Engineer: What surface does this antibody Fv cover?

Analyst: It covers strands and adjoining loops of the VWFC domain of hemocytin from Bombyx mori, where nonpolar and charged side chains mix. All structures and outcomes here are computed, not measured.

Engineer: The target is: VACRHQDNVYKVGEKWKSPTDVCETYECAADGDGKLQRLAAVQRCDRHCQPGWKYVPAEADSGQCCGKCE

The starting Fv, numbered sequentially along each chain, is: VH: EVTLKESGPALVKPTQTLTLTCTFSGFSPSTSETEDGWIRQPPGKALEWLANINWEDKKHYNPSLKNRLTISKDTSKNQVVLTMTNMDPVDTATYYCARLPQIKEPVWGQGTMVTVSS VL: DIQMTQSPSSLSASVGDRVTITCLASEDIRKGLAWYQQKPGKAPKLLIYAASFLQSGVPSRFSGSGSGTDYTLTISSLQPEDFATYYCQQNGDTEDTFGGGTKVEIK

Backbone model:
């Protein structure tokens, strides 16, 4: 019993990253009836910086979802 | 199946400290990556997020209220606790606890009405 | 901190109408957005998460879209049970900010 996504097979509880969105993660889940579905989660970014530092978002093609304090 | 229930006083006098407890039933609160929090809603008004605490005990607060709020978790009692200091009549609202966000089965408590009045 | 501006604040519509509600974030929230339905006296009910994913058990007439700062909830054909207040909630950062809500009323 497994989820399918883009020619790949994932078992219940398995997580994988979106191939097109560095901030999205998917998970194979079963509902109460055993029916499988692909759940999505979006990575949360902590944007709080120490005083004197500025949050700089990640560049679009850097492979990173979240920025850094600088 | 998990359920959440808020408990605490229904009436608080101005300047007093409110303590609300969210008790989880149904399964272990330590399973997987979850975030639990508190939201309030004054009568007839919008939902307002107050605070959250995640599985790593990281805490975040609504910036406009952050000096008045404290959130903590007691995993031995399956509880999340919110403390809000210096209550004022404008803080009269229904207070909800919830298992949010981005989880496969977000769950809200039924809410508890807290009235702040002399 | 991220501000969420939801519009309209209210609307009137008839059964069968297509309804569109928008939320604008003050900063890029990268699809970290959920939509809730709330009926009087009840806790909010999740409809859409991660901007466009339909929660289990929610009718397919509900859909979400958007990216960056602009997000939309659409009800393709309004039903009598859909008269309620709708809220967006961002979770792109570590704060769970709600929009101001949209009350959908029967015309």
């Amino acid at each position: 019993v497994a989820c399918r996504h883009q020619d790949n097979v994932y078992k219940v509880g398995e997580k994988w990253k979106s191939p097109t969105d560095v901030c999205e993660t998917y998970e194979c889940a079963a509902d109460g009836d055993g029916k499988l579905q692909r759940l999505a989660a979006v990575q949360r970014c902590d944007r709080h910086c120490q005083p004197g530092w500025k949050y700089v978002p990640a560049e679009a093609d850097s492979g990173q979802c979240c920025g850094k304090c600088e | 199946e998990v359920t959440l229930k808020e408990s605490g006083p229904a009436l608080v006098k101005p300047t007093q400290t409110l303590t609300l407890t969210c008790t989880f039933s149904g399964f272990s609160p330590s399973t997987s990556e979850t975030e639990d929090g508190w939201i309030r809603q004054p009568p007839g008004k919008a939902l307002e997020w107050l605070a959250n605490i995640n599985w790593e005990d990281k805490k975040h607060y609504n910036p406009s209220l952050k000096n008045r709020l404290t959130i903590s978790k007691d995993t031995s009692k399956n509880q999340v606790v919110l403390t809000m200091t210096n209550m004022d009549p404008v803080d009269t609202a229904t207070y909800y606890c919830a298992r949010l966000p981005q989880i496969k089965e977000p769950v809200w408590g039924q809410g508890t009405m807290v009235t702040v009045s002399s | 901190d991220i501000q969420m501006t939801q519009s309209p604040s209210s609307l009137s519509a008839s059964v069968g109408d297509r309804v569109t509600i928008t939320c604008l974030a003050s900063e890029d929230i990268r699809k970290g957005l959920a939509w809730y339905q709330q009926k009087p006296g009840k806790a909010p009910k999740l409809l859409i998460y991660a901007a466009s994913f339909l929660q289990s058990g929610v009718p397919s007439r509900f859909s979400g879209s958007g990216s960056g700062t602009d997000y939309t909830l659409t009800i393709s054909s309004l039903q009598p049970e859909d008269f309620a207040t709708y809220y967006c909630q961002q979770n792109g950062d570590t704060e769970d900010t709600f929009g101001g809500g949209t009350k959908v009323e029967i015309k």

What happens with heavy-chain I103F plus light-chain F53Y and E95R?

Analyst: The variant comes out level with the parent sequence in the prediction. In CDR-H3, I103 has no stable contact, whereas F103 lies against target K15, T25, Y26, E27, A40 and A41. Light-chain Y53 keeps target A40 and adds E24, while R95 preserves the hydrogen bond to target H48. The contacts don't explain the tie.

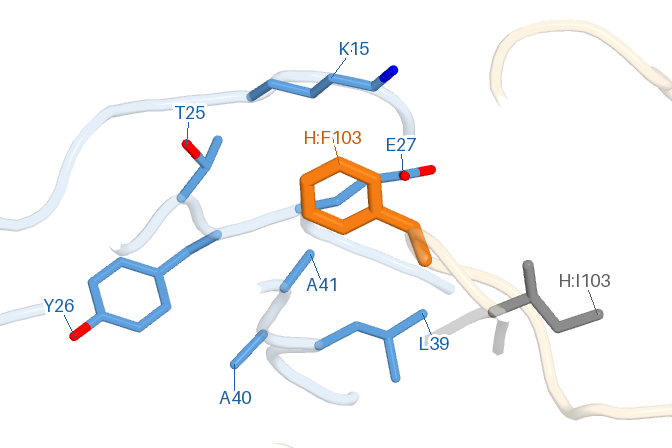
Heavy-chain I103F is shown near target K15, Y26 and A40, with the old side chain gray, the new one orange and target residues blue. Here and below, any dashes link polar atoms that lie close in one sampled model; only those that persist from model to model count as bonds in the text.

Engineer: And light-chain R30Y with E95R?

Analyst: The prediction is about even. In CDR-L1, R30 rests against target C23 and C45 and hydrogen-bonds to the Q43 backbone; tyrosine retains only C23. R95 still touches target H48, but the hydrogen bond now comes from light-chain D93.

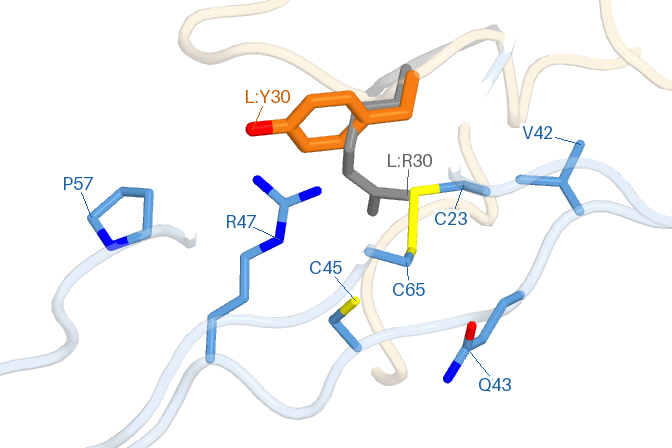
Light-chain R30Y is shown with target C23, Q43 and C45.

Engineer: What about light-chain N91P and G92F?

Analyst: They come out level too. Both CDR-L3 positions keep their backbone hydrogen bonds, to target R44 and C45 respectively, and the new ring covers target V42 and C45. Light-chain D93 lets go of target R44 and R47, which may offset that packing.

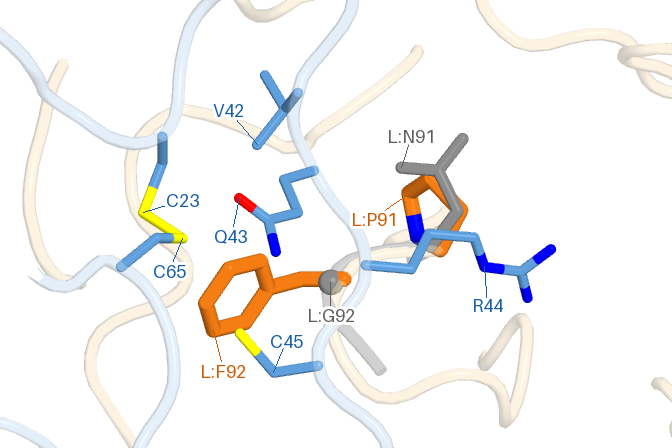
Light-chain N91P and G92F are shown with target V42, R44 and C45.

Engineer: Light-chain R30I alone?

Analyst: It comes out behind in the prediction. Isoleucine touches target C23 but gives up C45 and the hydrogen bond to Q43. Tyrosine loses those too in a variant that ties, so perhaps the smaller, branched side chain simply covers this surface less well.

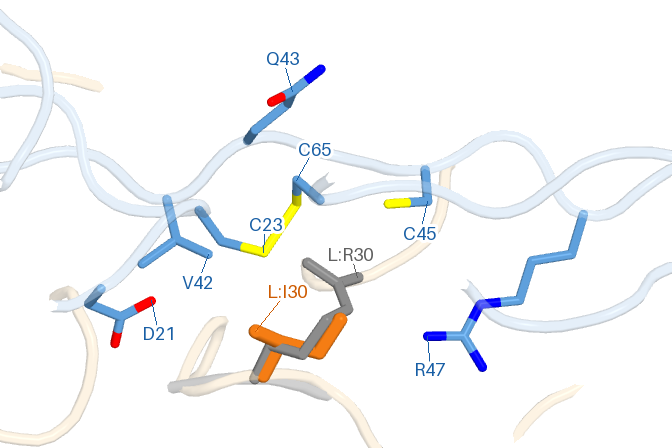
Light-chain R30I is shown with target C23, Q43 and C45.

Engineer: How do heavy-chain P101G and Q102T fare?

Analyst: The prediction hardly moves. Position 101 goes from no lasting contact to grazing target R44, and position 102 only brushes target A41 with either side chain. These CDR-H3 residues seem to offer little direct contact.

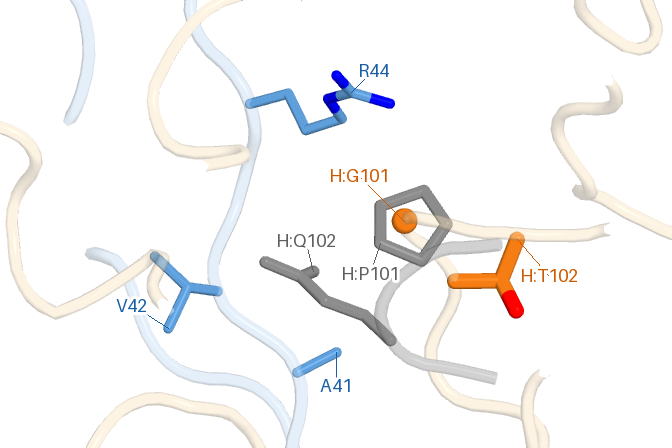
Heavy-chain P101G and Q102T are shown with target A41, V42 and R44.

Engineer: Heavy-chain E35D with light-chain K31I and T94H?

Analyst: This variant comes out far behind in the prediction. In the parent sequence, heavy-chain E35 forms a salt bridge with target R44. Light-chain T94 has a backbone hydrogen bond to R44 and leans on target D46, while K31 skims target D21, E24 and V42. The variant cannot be placed reliably, so its contacts are unknown. The shorter aspartate might fail to reach R44, or histidine might crowd the loop, but no edit is isolated.

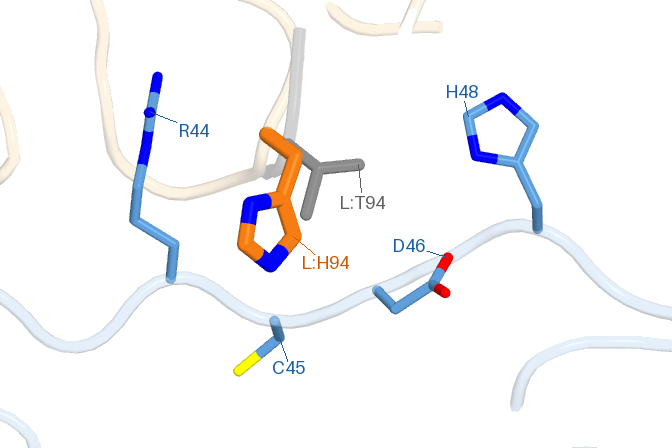
Light-chain T94H is shown with target R44, C45, D46 and H48.

Engineer: What of heavy-chain I103F with light-chain S52R and F53Y?

Analyst: The combination comes out ahead in the prediction and becomes the parent sequence. Where I103 lacks a steady partner, F103 spreads over target K15, T25, Y26, E27, L39, A40 and A41, a strand surface that plausibly suits a flat ring. In CDR-L2, position 52 goes from no stable contact to a salt bridge with target E24. Y53 keeps target A40 and adds packing and a hydrogen bond with E24. Since both aromatic edits also appear in a level variant, pairing with E24 may make the difference, though that variant carries light-chain E95R as well.

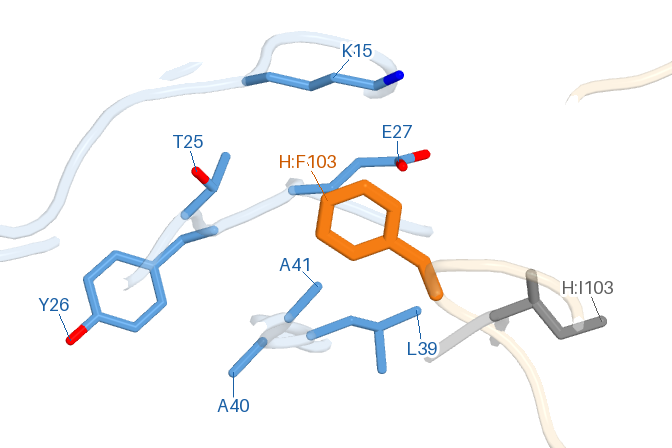
Heavy-chain I103F is shown with target K15, Y26, L39 and A40.

Engineer: And light-chain G92F with E95R?

Analyst: In the prediction this pair comes out ahead, and both edits are carried forward. F92 keeps glycine's backbone hydrogen bond with target C45 and adds packing against it. R95 stays against target H48 but loses hydrogen bonds to H48 and R44. Nearby, target R47 gains a salt bridge with light-chain D93 and contact with light-chain I2. Each edit appears earlier in a tie, so the benefit may depend on their pairing or on the new parent sequence.

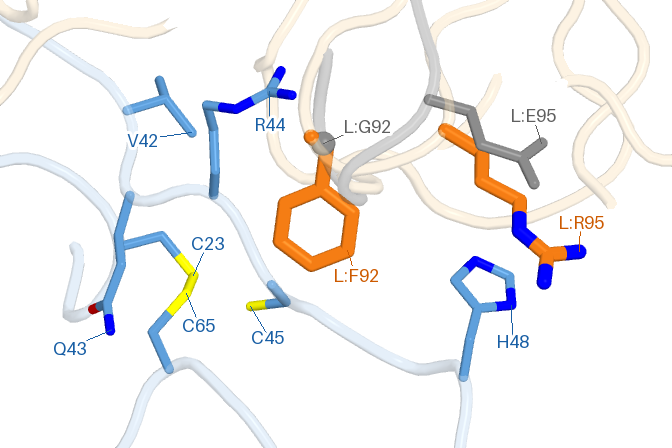
Light-chain G92F and E95R are shown with target R44, C45 and H48.

Engineer: Heavy-chain P29L and F103I?

Analyst: They come out behind in the prediction. Position 29, in CDR-H1, has no steady contact either way. Isoleucine at 103 holds target L39, A40 and A41 but loses K15, T25, Y26 and E27. That reduced coverage is the likelier cause, although P29L could affect loop shape.

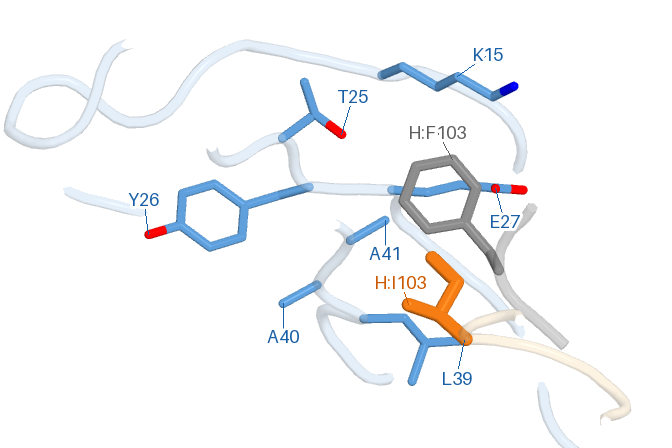
Heavy-chain F103I is shown with target K15, Y26, L39 and A40.

Engineer: How about heavy-chain Q102G with light-chain R30Y and T94V?

Analyst: The result is a predicted tie. Heavy-chain position 102 stays at the fringe. Light-chain Y30 keeps target C23 and trades arginine's salt bridge with D21 for contact with V22. V94 retains threonine's contacts with target R44, C45 and D46, consistent with hydrogen bonds that use the backbone and need no hydroxyl.

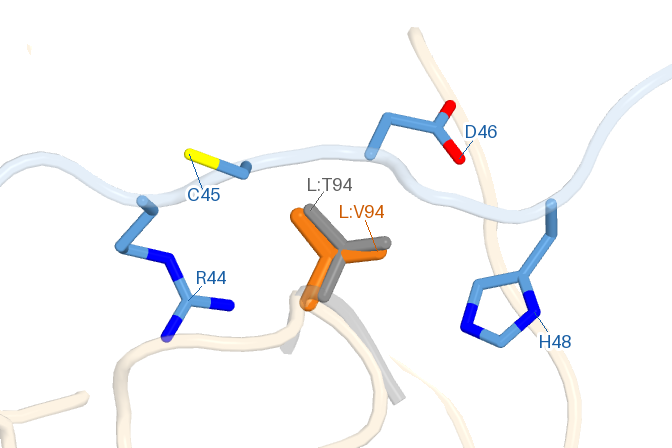
Light-chain T94V is shown with target R44, C45 and D46.

Engineer: Heavy-chain N52Y and light-chain F92W?

Analyst: The prediction puts them behind. Heavy-chain position 52, in CDR-H2, only grazes target R44 before and after. Light-chain W92 keeps target C45 and reaches R47, while light-chain I2 loses R47 and R30 loses its bridge to target D21. The larger ring may disturb its neighbours, but N52Y could also contribute.

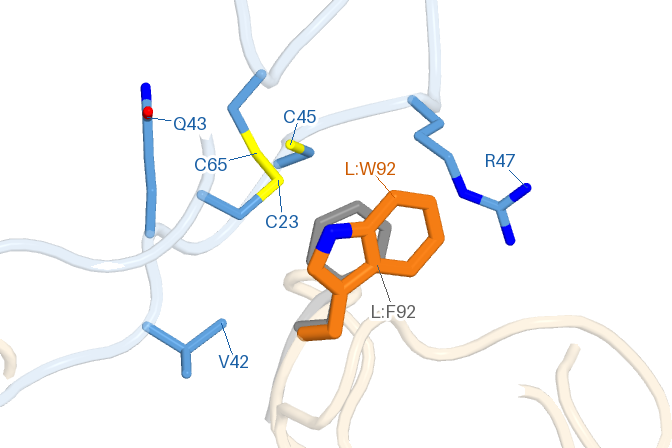
Light-chain F92W is shown with target C45 and R47.

Engineer: What about heavy-chain Q102G and E105Q with light-chain T94V?

Analyst: That set comes out behind in the prediction. Heavy-chain position 102 loses its faint touch on target K15 and A41, position 105 has no stable contact either way, and light-chain V94 preserves threonine's contacts. Light-chain Y49 and Y53 lose packing on target A40 and E24 respectively, which suggests an indirect effect of altering CDR-H3.

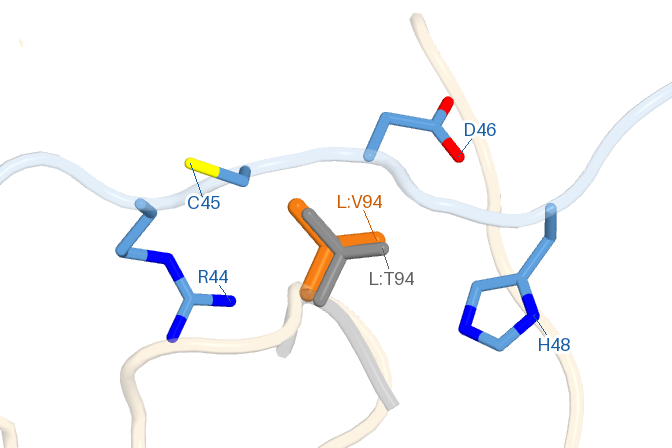
Light-chain T94V is shown with target R44, D46 and H48.

Engineer: Heavy-chain Q102T and light-chain N91P?

Analyst: These also fall behind in the prediction. Heavy-chain T102 remains marginal near target A41, and light-chain P91 keeps the backbone hydrogen bond to target R44. However, heavy-chain F103 slips off target L39 and A40. Both edits occur in level variants lacking that ring, so the cost may lie in unseating it.

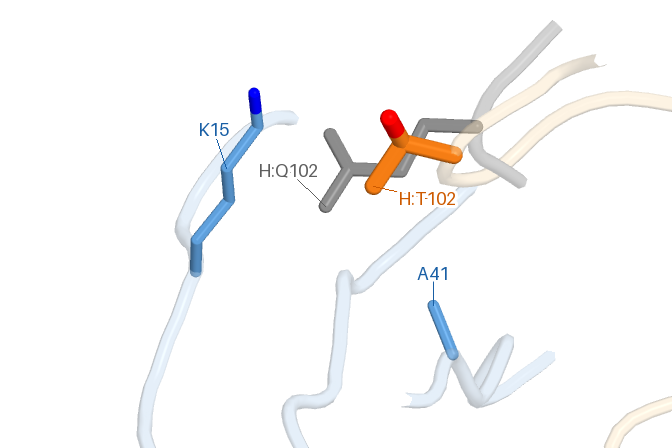
Heavy-chain Q102T is shown with target K15 and A41.

Engineer: Light-chain R30Y alone?

Analyst: It comes out slightly ahead in the prediction and is kept. Tyrosine retains target C23 and adds V22. Arginine's salt bridge with target D21 goes, but light-chain K31 and R52 now pair with D21, perhaps making up for it. So small a gain fits the ties seen when R30Y accompanies other edits.

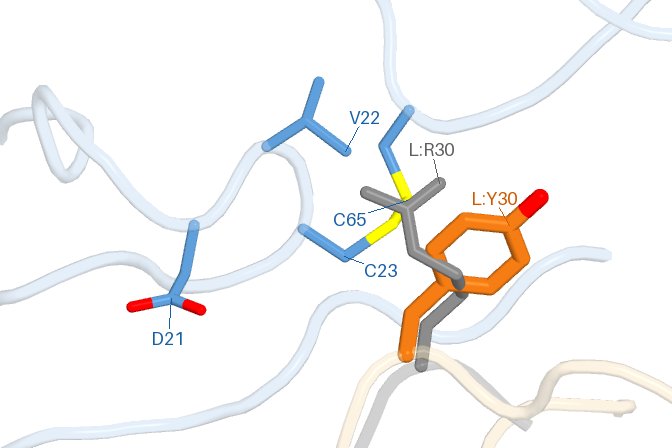
Light-chain R30Y is shown with target D21, V22 and C23.

Engineer: Which design leads overall?

Analyst: The one carrying heavy-chain I103F and light-chain R30Y, S52R, F53Y, G92F and E95R. It comes out far ahead of the start in the prediction, with moderate confidence in the modelled interface. Its sequence is: VH: EVTLKESGPALVKPTQTLTLTCTFSGFSPSTSETEDGWIRQPPGKALEWLANINWEDKKHYNPSLKNRLTISKDTSKNQVVLTMTNMDPVDTATYYCARLPQFKEPVWGQGTMVTVSS VL: DIQMTQSPSSLSASVGDRVTITCLASEDIYKGLAWYQQKPGKAPKLLIYAARYLQSGVPSRFSGSGSGTDYTLTISSLQPEDFATYYCQQNFDTRDTFGGGTKVEIK

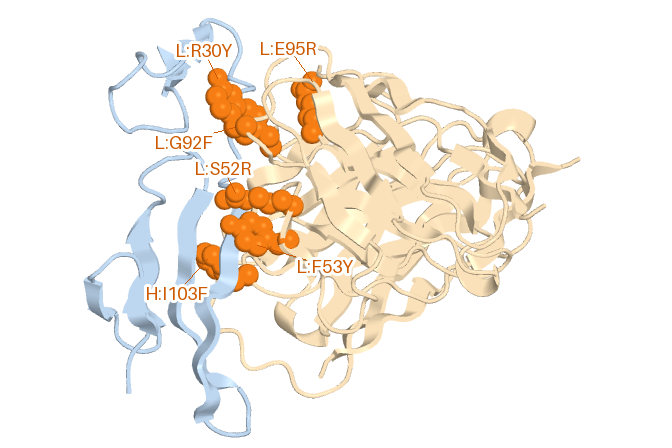
The whole final complex is shown with the target pale blue, the binder pale orange and side chains that differ from the start as orange spheres.

Engineer: So what does this target want from a binder?

Analyst: The predictions favor phenylalanine at heavy-chain 103 across the target's strands, phenylalanine at light-chain 92 against target C45 and, slightly, tyrosine at light-chain 30 over target V22 and C23. Around those rings they favor complementary polar groups: light-chain K31, R52 and Y53 facing acidic target D21 and E24, heavy-chain E35 and light-chain D96 at target R44, and light-chain E27 and D93 at target R47. The CDR-L3 backbone holds target R44 and C45 by hydrogen bonds.

They disfavor isoleucine at light-chain 30. With less certainty, because the edits come in groups, they also disfavor shrinking heavy-chain F103, enlarging light-chain F92, and changes that loosen the aromatic packing on target A40. The combination to avoid most is heavy-chain E35D with light-chain K31I and T94H, which alters residues that hold target R44.